Client: How can a binder cover exposed aromatic and aliphatic side chains while also suiting the charged groups around them? That is the problem at this site on a bacterial CULT domain-containing protein.

The target: MSSTITTTRTARVDRTPLLLREPRSSGGAGLPDTAPGDETEVKDAAPLVCRRCRTVITGRDQAIVVNDAHLHAFFNPAGVVYEIRCFRQAPGCFIHGRPTTEFTWFNGYSWQFCLCSTCMTHLGWFFSAADFSFYGLIGNRLDAG

The starting design, a helical minibinder of 90 residues: MSIWERTIQDIAGQIEDPSLREKFVEAYREVVGGSPEVAAQIIEMSLVDLKKELRRRFGDRMSDDELDEASLRFFEASEFVLLRLRRAAQ

Modelled complex:
């Protein structure tokens, strides 16, 4: 069948933590993209901190894949590129706003603003659906701890 | 209702304190005035810097706690209005 029906594509999430996959070379500036191994190896769980205030936001052990990628490029409303990375949990974030599907980058997910819980720097978005949630964080607003 | 007014009222409706709600609406119209260029500047600021600017303009009319919330609401309103304007232009 050569024709396809264009349907709403719910964002695909690989619920296996990125750290349970084969390690790969880091390509990101200042933010390593590694997948440590098994449950006993947390060598890449080093904290990721807010670049502005150094509050711990998340860790590399929280990295996940959504829509077949950990790293995504999207445009903000002013046309500037956000390079976001996906994480399962980000306890250093404060989630703000009413959930909305309006303008979501991940079909099937509502989003809310995600801010540094200490300095309130806009760090990204919290995406939520009925059976899963994750954080999309702006990579150049985080540093290795 | 214009995209600007609808967005301002949507965000204001999430402000629990009625006094701050009125202050937010008035302040947002005064600062942004329907200018996409100003809204774009706001979303590119850190919230710390935005609060400093709002304190400079409204510190005689808003408490520090009100400035904290107003800064978030300025950012939120500006993000949504730009997104809605972009969608309407498609």
């Amino acid at each position: 069948m050569s024709s396809t029906i264009t349907t709403t594509r719910t964002a695909r999430v690989d619920r296996t933590p990125l750290l349970l996959r084969e390690p790969r070379s880091s390509g990101g500036a200042g933010l390593p993209d590694t997948a440590p191994g098994d449950e006993t190896e947390v060598k890449d769980a080093a904290p990721l901190v807010c670049r502005r205030c150094r509050t711990v936001i998340t860790g590399r052990d929280q990295a996940i894949v959504v829509n077949d990628a950990h790293l995504h490029a999207f445009f903000n409303p002013a046309g500037v590129v956000y390079e976001i990375r996906c994480f399962r949990q980000a306890p250093g974030c404060f989630i703000h706003g009413r959930p909305t599907t309006e303008f979501t980058w991940f079909n099937g997910y509502s989003w809310q603003f995600c801010l540094c819980s200490t300095c309130m720097t806009h760090l990204g978005w919290f995406f939520s659906a009925a059976d899963f949630s994750f954080y999309g964080l702006i990579g150049n607003r985080l540093d290795a701890g | 209702m214009s995209i600007w007014e609808r967005t301002i009222q949507d965000i204001a409706g999430q402000i629990e304190d009625p006094s701050l709600r009125e202050k937010f609406v008035e302040a947002y119209r005064e600062v942004v005035g329907g200018s996409p260029e100003v809204a774009a500047q706001i979303i590119e600021m850190s919230l710390v810097d935005l609060k400093k600017e709002l304190r400079r303009r409204f510190g005689d009319r808003m408490s520090d706690d009100e400035l904290d919330e107003a800064s978030l609401r300025f950012f939120e309103a500006s993000e949504f209005v730009l997104l809605r304007l972009r969608r309407a232009a498609q």

Consultant: Nonpolar surfaces gain from being covered, whereas charges pay for leaving water unless they find partners. All the structures and binding changes we discuss are computed, with none measured in a lab.

Client: The first candidate has isoleucine in place of the binder's Glu76, which hydrogen bonds to target His96 and touches target Phe113. What happens?

Consultant: Computed binding goes down sharply, and the starting design remains our baseline. No reliable bound arrangement emerges, so there are no new contacts to explain the drop.

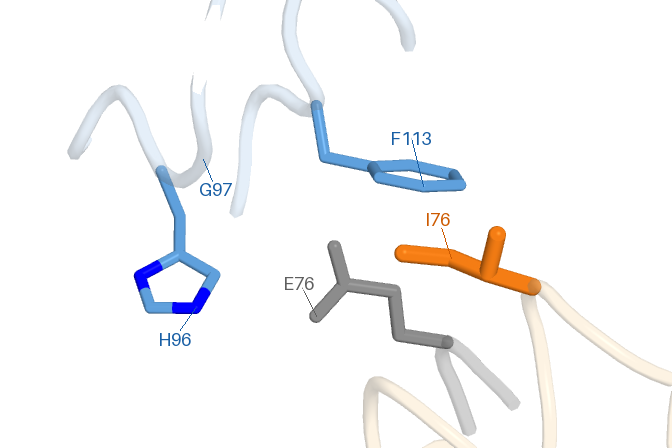
Isoleucine (orange) in place of Glu76 (gray), with target His96, Gly97 and Phe113 in blue. In every panel, a dashed line is a polar contact in that particular model; the text goes by what most predictions agree on, which may be fewer bonds.

Client: What about tyrosine in place of Glu79, which lies against target Pro77 and Phe113?

Consultant: That is predicted to be strongly beneficial, and it becomes the baseline. Tyrosine keeps both contacts, reaches target Trp111 and Trp125, and hydrogen bonds to the latter. Elsewhere, binder Glu44 gains a salt bridge to target Arg141. Taking a charge out of this aromatic pocket may matter as much as filling it.

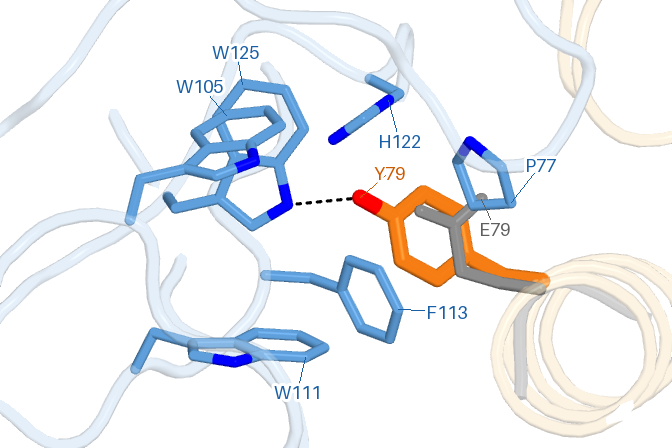
Tyrosine in place of Glu79, among target Pro77, Trp111, Phe113 and Trp125.

Client: And glutamate in place of Gln14, which touches target Arg98?

Consultant: It is predicted to be neutral, so it isn't kept. A salt bridge to that arginine forms, but perhaps only repays the cost of drawing both charges from water.

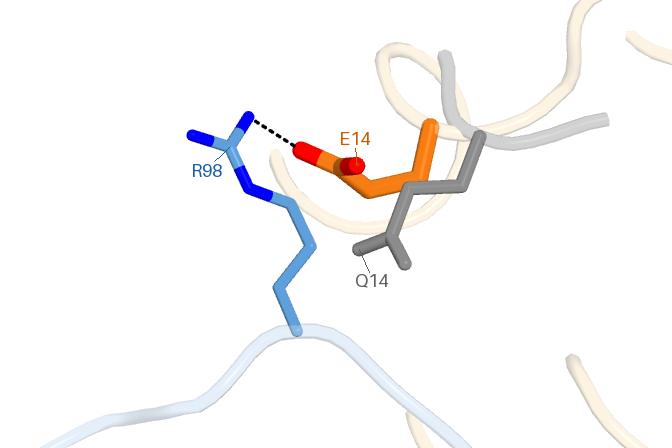
Glutamate in place of Gln14, beside target Arg98.

Client: Suppose we have arginine in place of Tyr79, whose ring meets target Pro77, Trp111, Phe113 and Trp125.

Consultant: Computed binding goes down a long way. Of those partners, arginine retains only Phe113. Although cations can pair with aromatic rings, this pocket seems to compensate poorly for burying a charge.

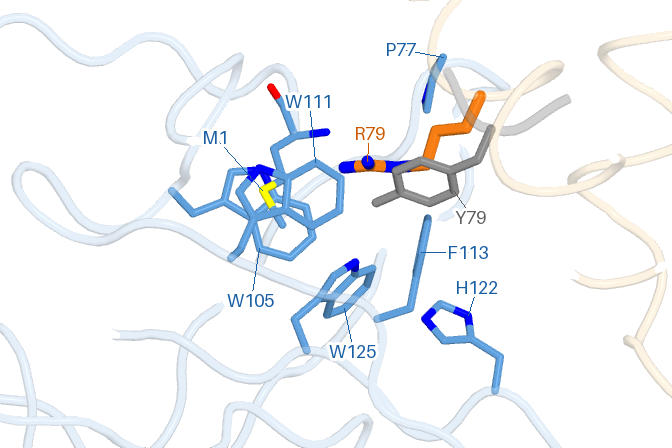
Arginine in place of Tyr79, among target Pro77, Trp111, Phe113 and Trp125.

Client: One candidate combines arginine in place of Gln14, valine in place of Ile15 and phenylalanine in place of Leu72. Gln14 touches target Arg98, Ile15 has no stable partner, and Leu72 touches target His96.

Consultant: Computed binding goes up, and all three edits enter the baseline. Phe72 spreads across target His96, Gly97 and Phe113, Val15 has no steady contact, and Arg14 sits near the like charge of target Arg98. Binder Asp10 now pairs with that target arginine, binder Leu47 gains a backbone hydrogen bond to target Met120, and binder Glu76 loses its contacts. The broader ring plausibly helps, but this candidate alone can't assign credit.

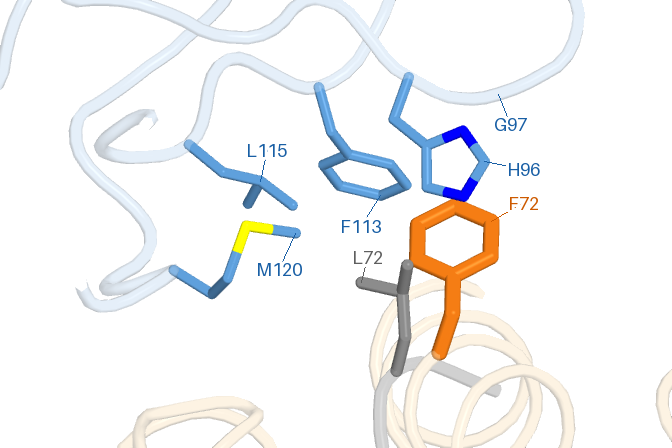
Phenylalanine in place of Leu72, near target His96, Gly97 and Phe113.

Client: What of arginine in place of Tyr79, glutamine in place of Leu83 and serine in place of Arg87? Tyr79 fills the aromatic pocket, Leu83 touches target Pro77 and Phe103, and Arg87 meets target Glu102 and Phe103.

Consultant: Together they are predicted to be strongly deleterious. The binder can't be placed with confidence. Arginine at 79, already costly alone, is a likely contributor.

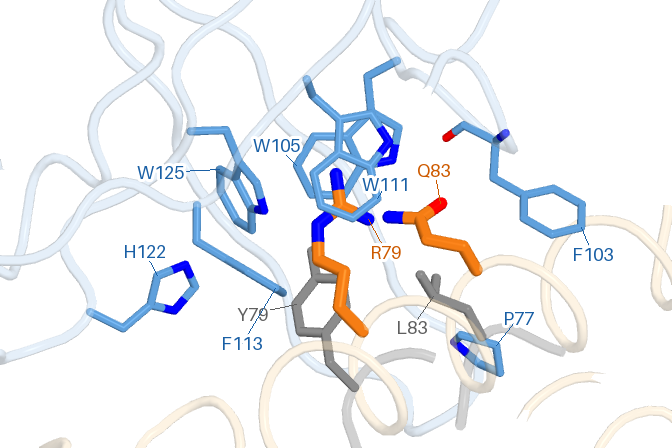
Arginine in place of Tyr79 and glutamine in place of Leu83, near target Pro77, Phe103 and Trp125.

Client: How does histidine in place of Phe72 fare? The phenyl ring covers target His96, Gly97 and Phe113.

Consultant: Computed binding goes down. Of these, histidine reaches only His96, suggesting that a smaller, more polar ring covers the patch less well.

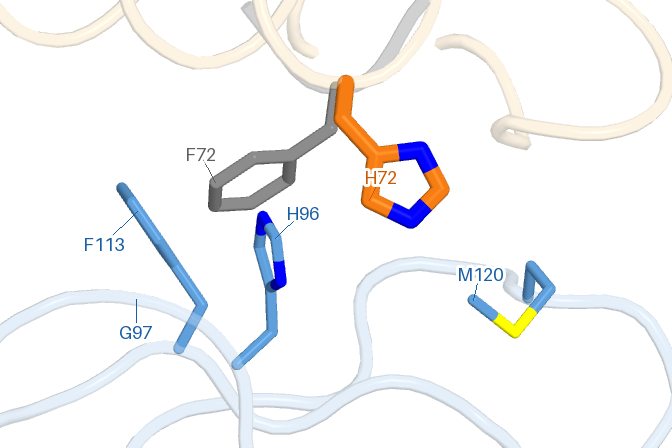
Histidine in place of Phe72, near target His96, Gly97 and Phe113.

Client: Consider isoleucine in place of Arg14, alanine in place of Val48 and glutamate in place of Asp49. The old residues respectively sit near target Arg98, touch target Cys119 and form a salt bridge with target Arg52.

Consultant: The set is predicted to be deleterious. Ile14 rests against target Arg98, which loses its bridge to binder Asp10, while Ala48 and Glu49 make no lasting contact. Any of those losses could contribute.

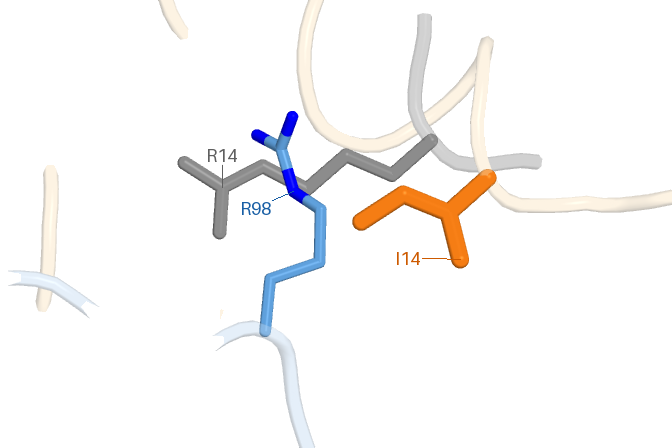
Isoleucine in place of Arg14, beside target Arg98.

Client: And phenylalanine in place of Leu47? The leucine nestles against target Leu115 and Met120, with a backbone hydrogen bond to the methionine.

Consultant: Here computed binding goes down. The ring touches both residues, but the hydrogen bond disappears, as does the bridge from binder Arg87 to target Glu102. Extra bulk may push the backbones apart.

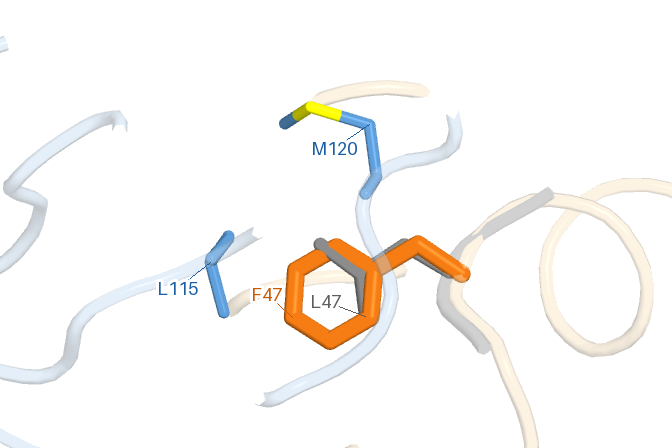
Phenylalanine in place of Leu47, beside target Leu115 and Met120.

Client: What about valine in place of Arg84, which bridges to target Glu102 and leans on target Phe103?

Consultant: Computed binding holds about level, and the baseline stays. Valine keeps the ring contact without the salt bridge, so that bridge appears dispensable.

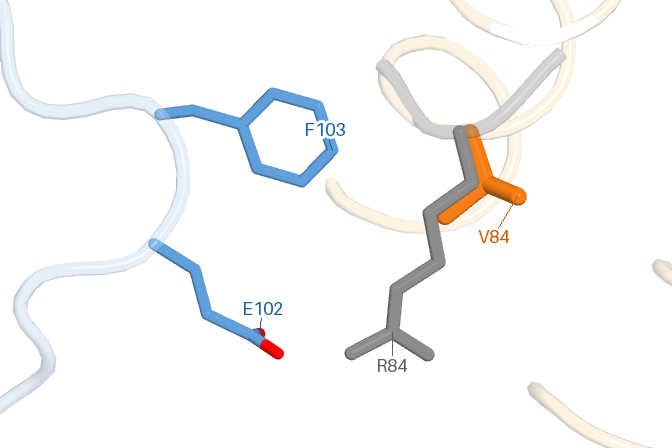
Valine in place of Arg84, beside target Glu102 and Phe103.

Client: What does leucine in place of Phe72 do? That restores the starting residue where the ring spans target His96, Gly97 and Phe113.

Consultant: The reversal is predicted to be deleterious. Leucine touches only target His96, and the binder loses Asp10's salt bridge and Leu47's backbone bond. This isolates Phe72 as a contributor to the earlier gain, probably through wider coverage.

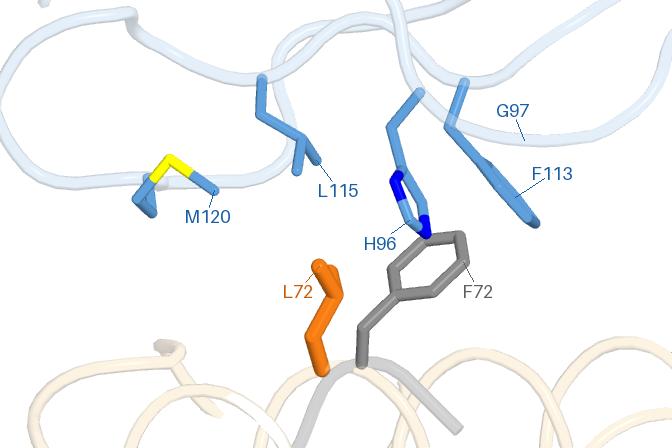
Leucine in place of Phe72, near target His96, Gly97 and Phe113.

Client: And glutamate in place of Asp49 by itself, at the salt bridge with target Arg52?

Consultant: That edit is predicted to be neutral and isn't carried forward. The bridge survives, though binder Ser46 loses its hydrogen bond to the same arginine. Either acid seems to serve, so this edit alone doesn't explain the drop in the earlier combination.

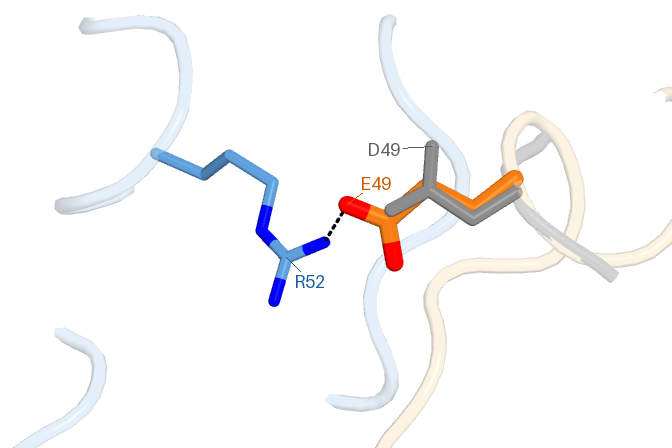
Glutamate in place of Asp49, beside target Arg52.

Client: Suppose we put glutamate in place of Arg84, the partner of target Glu102 and Phe103.

Consultant: Computed binding is about unchanged, so the baseline stands. Glutamate still touches the ring, but lies near the like charge of target Glu102. Water may screen the repulsion, and charge seems to count for little here.

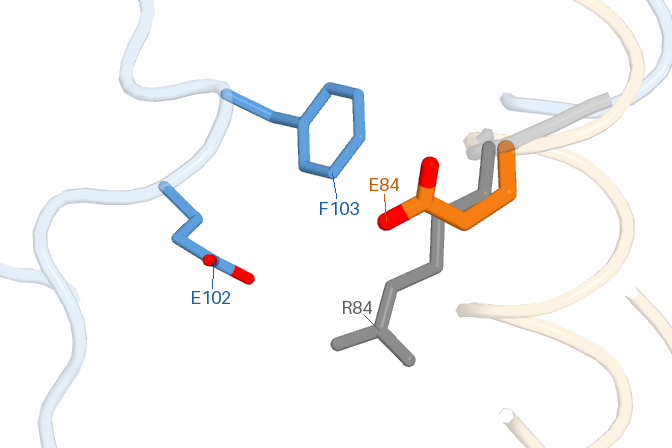
Glutamate in place of Arg84, beside target Glu102 and Phe103.

Client: Another candidate has isoleucine in place of Glu44, leucine in place of Phe72 and asparagine in place of Arg86. Glu44 bonds to target Asn76 and Arg141, Phe72 covers the patch around target His96, and Arg86 touches target Pro77.

Consultant: Computed binding goes down steeply. Ile44 finds no steady partner, Leu72 meets only target His96, and Asn86 hydrogen bonds to the backbone of target Pro77. Leu72 is costly alone, and losing Glu44's polar contacts may add to that, though the shares are unresolved.

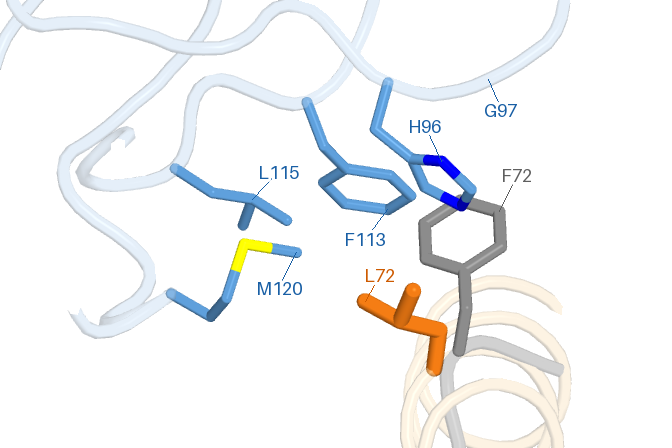
Leucine in place of Phe72, with target His96, Gly97, Phe113 and Leu115.

Client: How about tryptophan in place of Asp10, aspartate in place of Arg14 and methionine in place of Leu83? Asp10 pairs with target Arg98, Arg14 lies near it, and Leu83 touches target Pro77 and Phe103.

Consultant: This combination is predicted to be deleterious. Trp10 only grazes target Arg98 and Glu102, Asp14 takes over the salt bridge, and Met83 keeps leucine's partners. With so much preserved, the contacts offer no clear cause.

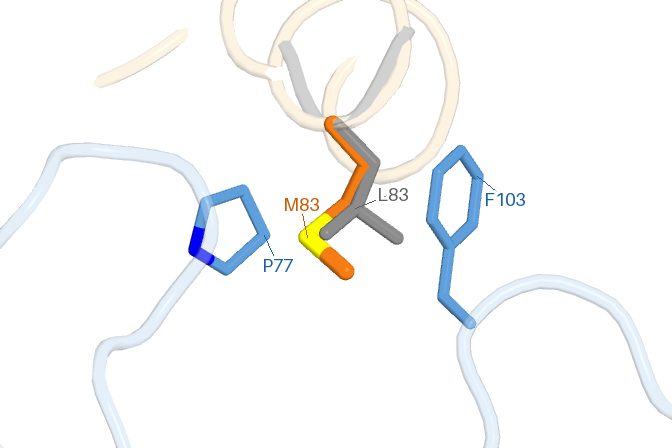
Methionine in place of Leu83, beside target Pro77 and Phe103.

Client: And glutamine in place of Tyr79, which contacts target Pro77, Trp111 and Phe113 and hydrogen bonds to target Trp125?

Consultant: It is predicted to be neutral, and tyrosine stays in the baseline. Glutamine touches only target Phe113, so tyrosine's extra contacts appear unnecessary in this background. Since glutamate and arginine fare badly here, the likelier requirement is an uncharged side chain.

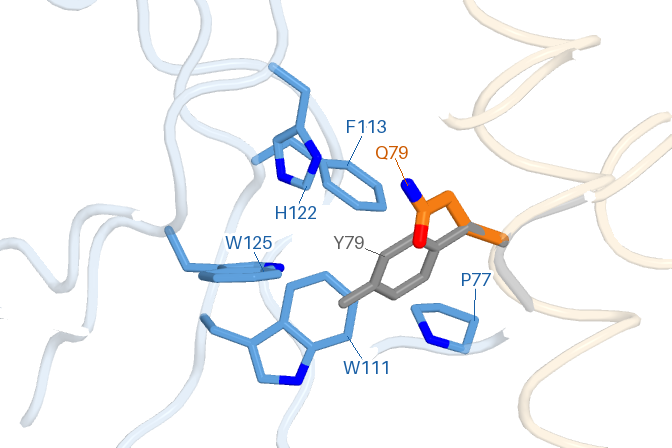
Glutamine in place of Tyr79, among target Pro77, Trp111, Phe113 and Trp125.

Client: What of leucine in place of Phe75, lysine in place of Tyr79 and tyrosine in place of Arg84? Phe75 touches target Phe113 and His122, Tyr79 occupies the pocket, and Arg84 meets target Glu102 and Phe103.

Consultant: They are predicted to be strongly deleterious, leaving no dependable picture of the complex. A charge at 79 is again a suspect, but the loss of Phe75's ring could also matter.

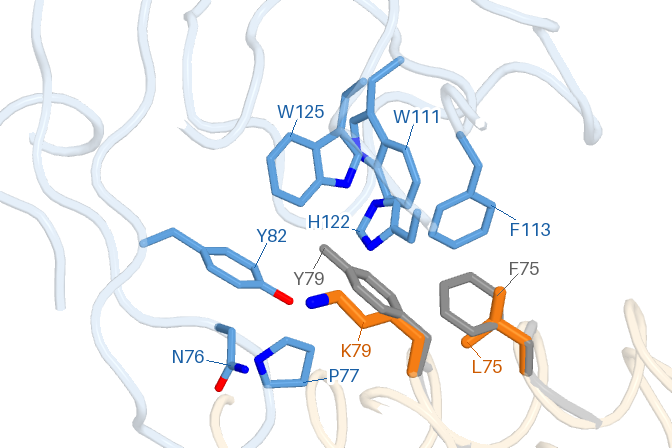
Lysine in place of Tyr79 and leucine in place of Phe75, overlaid on the baseline's pose near target Phe113, His122 and Trp125.

Client: And asparagine in place of Phe72, the ring over target His96, Gly97 and Phe113?

Consultant: Computed binding goes down. Like histidine and leucine, asparagine reaches only target His96. In each case binder Glu76 regains its hydrogen bond to that residue, apparently without making up for the lost coverage.

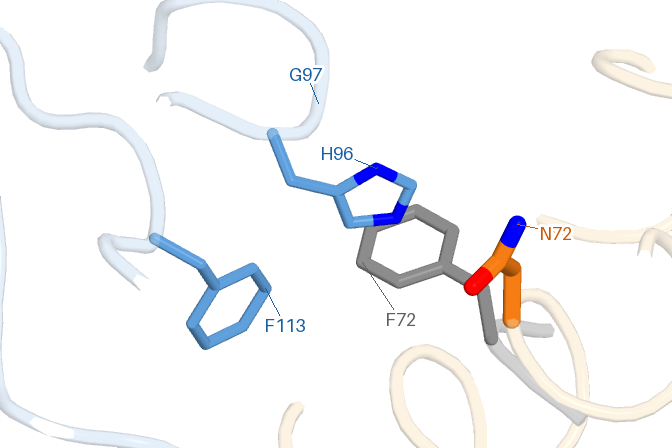
Asparagine in place of Phe72, near target His96, Gly97 and Phe113.

Client: Which design comes out best overall?

Consultant: The one with arginine in place of Gln14, valine in place of Ile15, phenylalanine in place of Leu72 and tyrosine in place of Glu79. Its computed binding is far above the start's, and its interface is confidently predicted.

Its sequence: MSIWERTIQDIAGRVEDPSLREKFVEAYREVVGGSPEVAAQIIEMSLVDLKKELRRRFGDRMSDDELDEASFRFFEASYFVLLRLRRAAQ

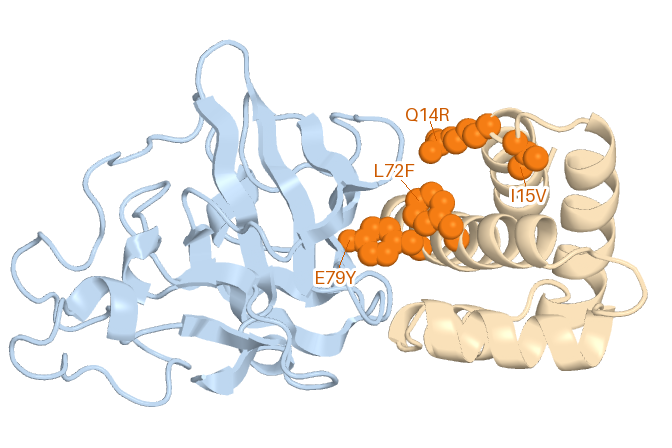
The final complex, with the target pale blue, the binder pale orange and side chains that differ from the start as orange spheres.

Client: So what does this target want from a binder?

Consultant: The predictions favor an uncharged residue at binder position 79, facing the target's tryptophans, with tyrosine and glutamine doing similarly. They favor phenylalanine at 72, across target His96, Gly97 and Phe113, and leucine over phenylalanine at 47, against target Met120. Binder Phe75, Phe80, Leu82 and Leu83 extend the modelled nonpolar face, though none is tested alone.

Around that face, binder acids at 10, 44 and 49 pair with target Arg98, Arg141 and Arg52, but their individual worth is uncertain. Adding a salt bridge at binder position 14 or removing one at 84 changes little. On the binder, the predictions argue against isoleucine at 76, smaller side chains at 72, and either charge at 79.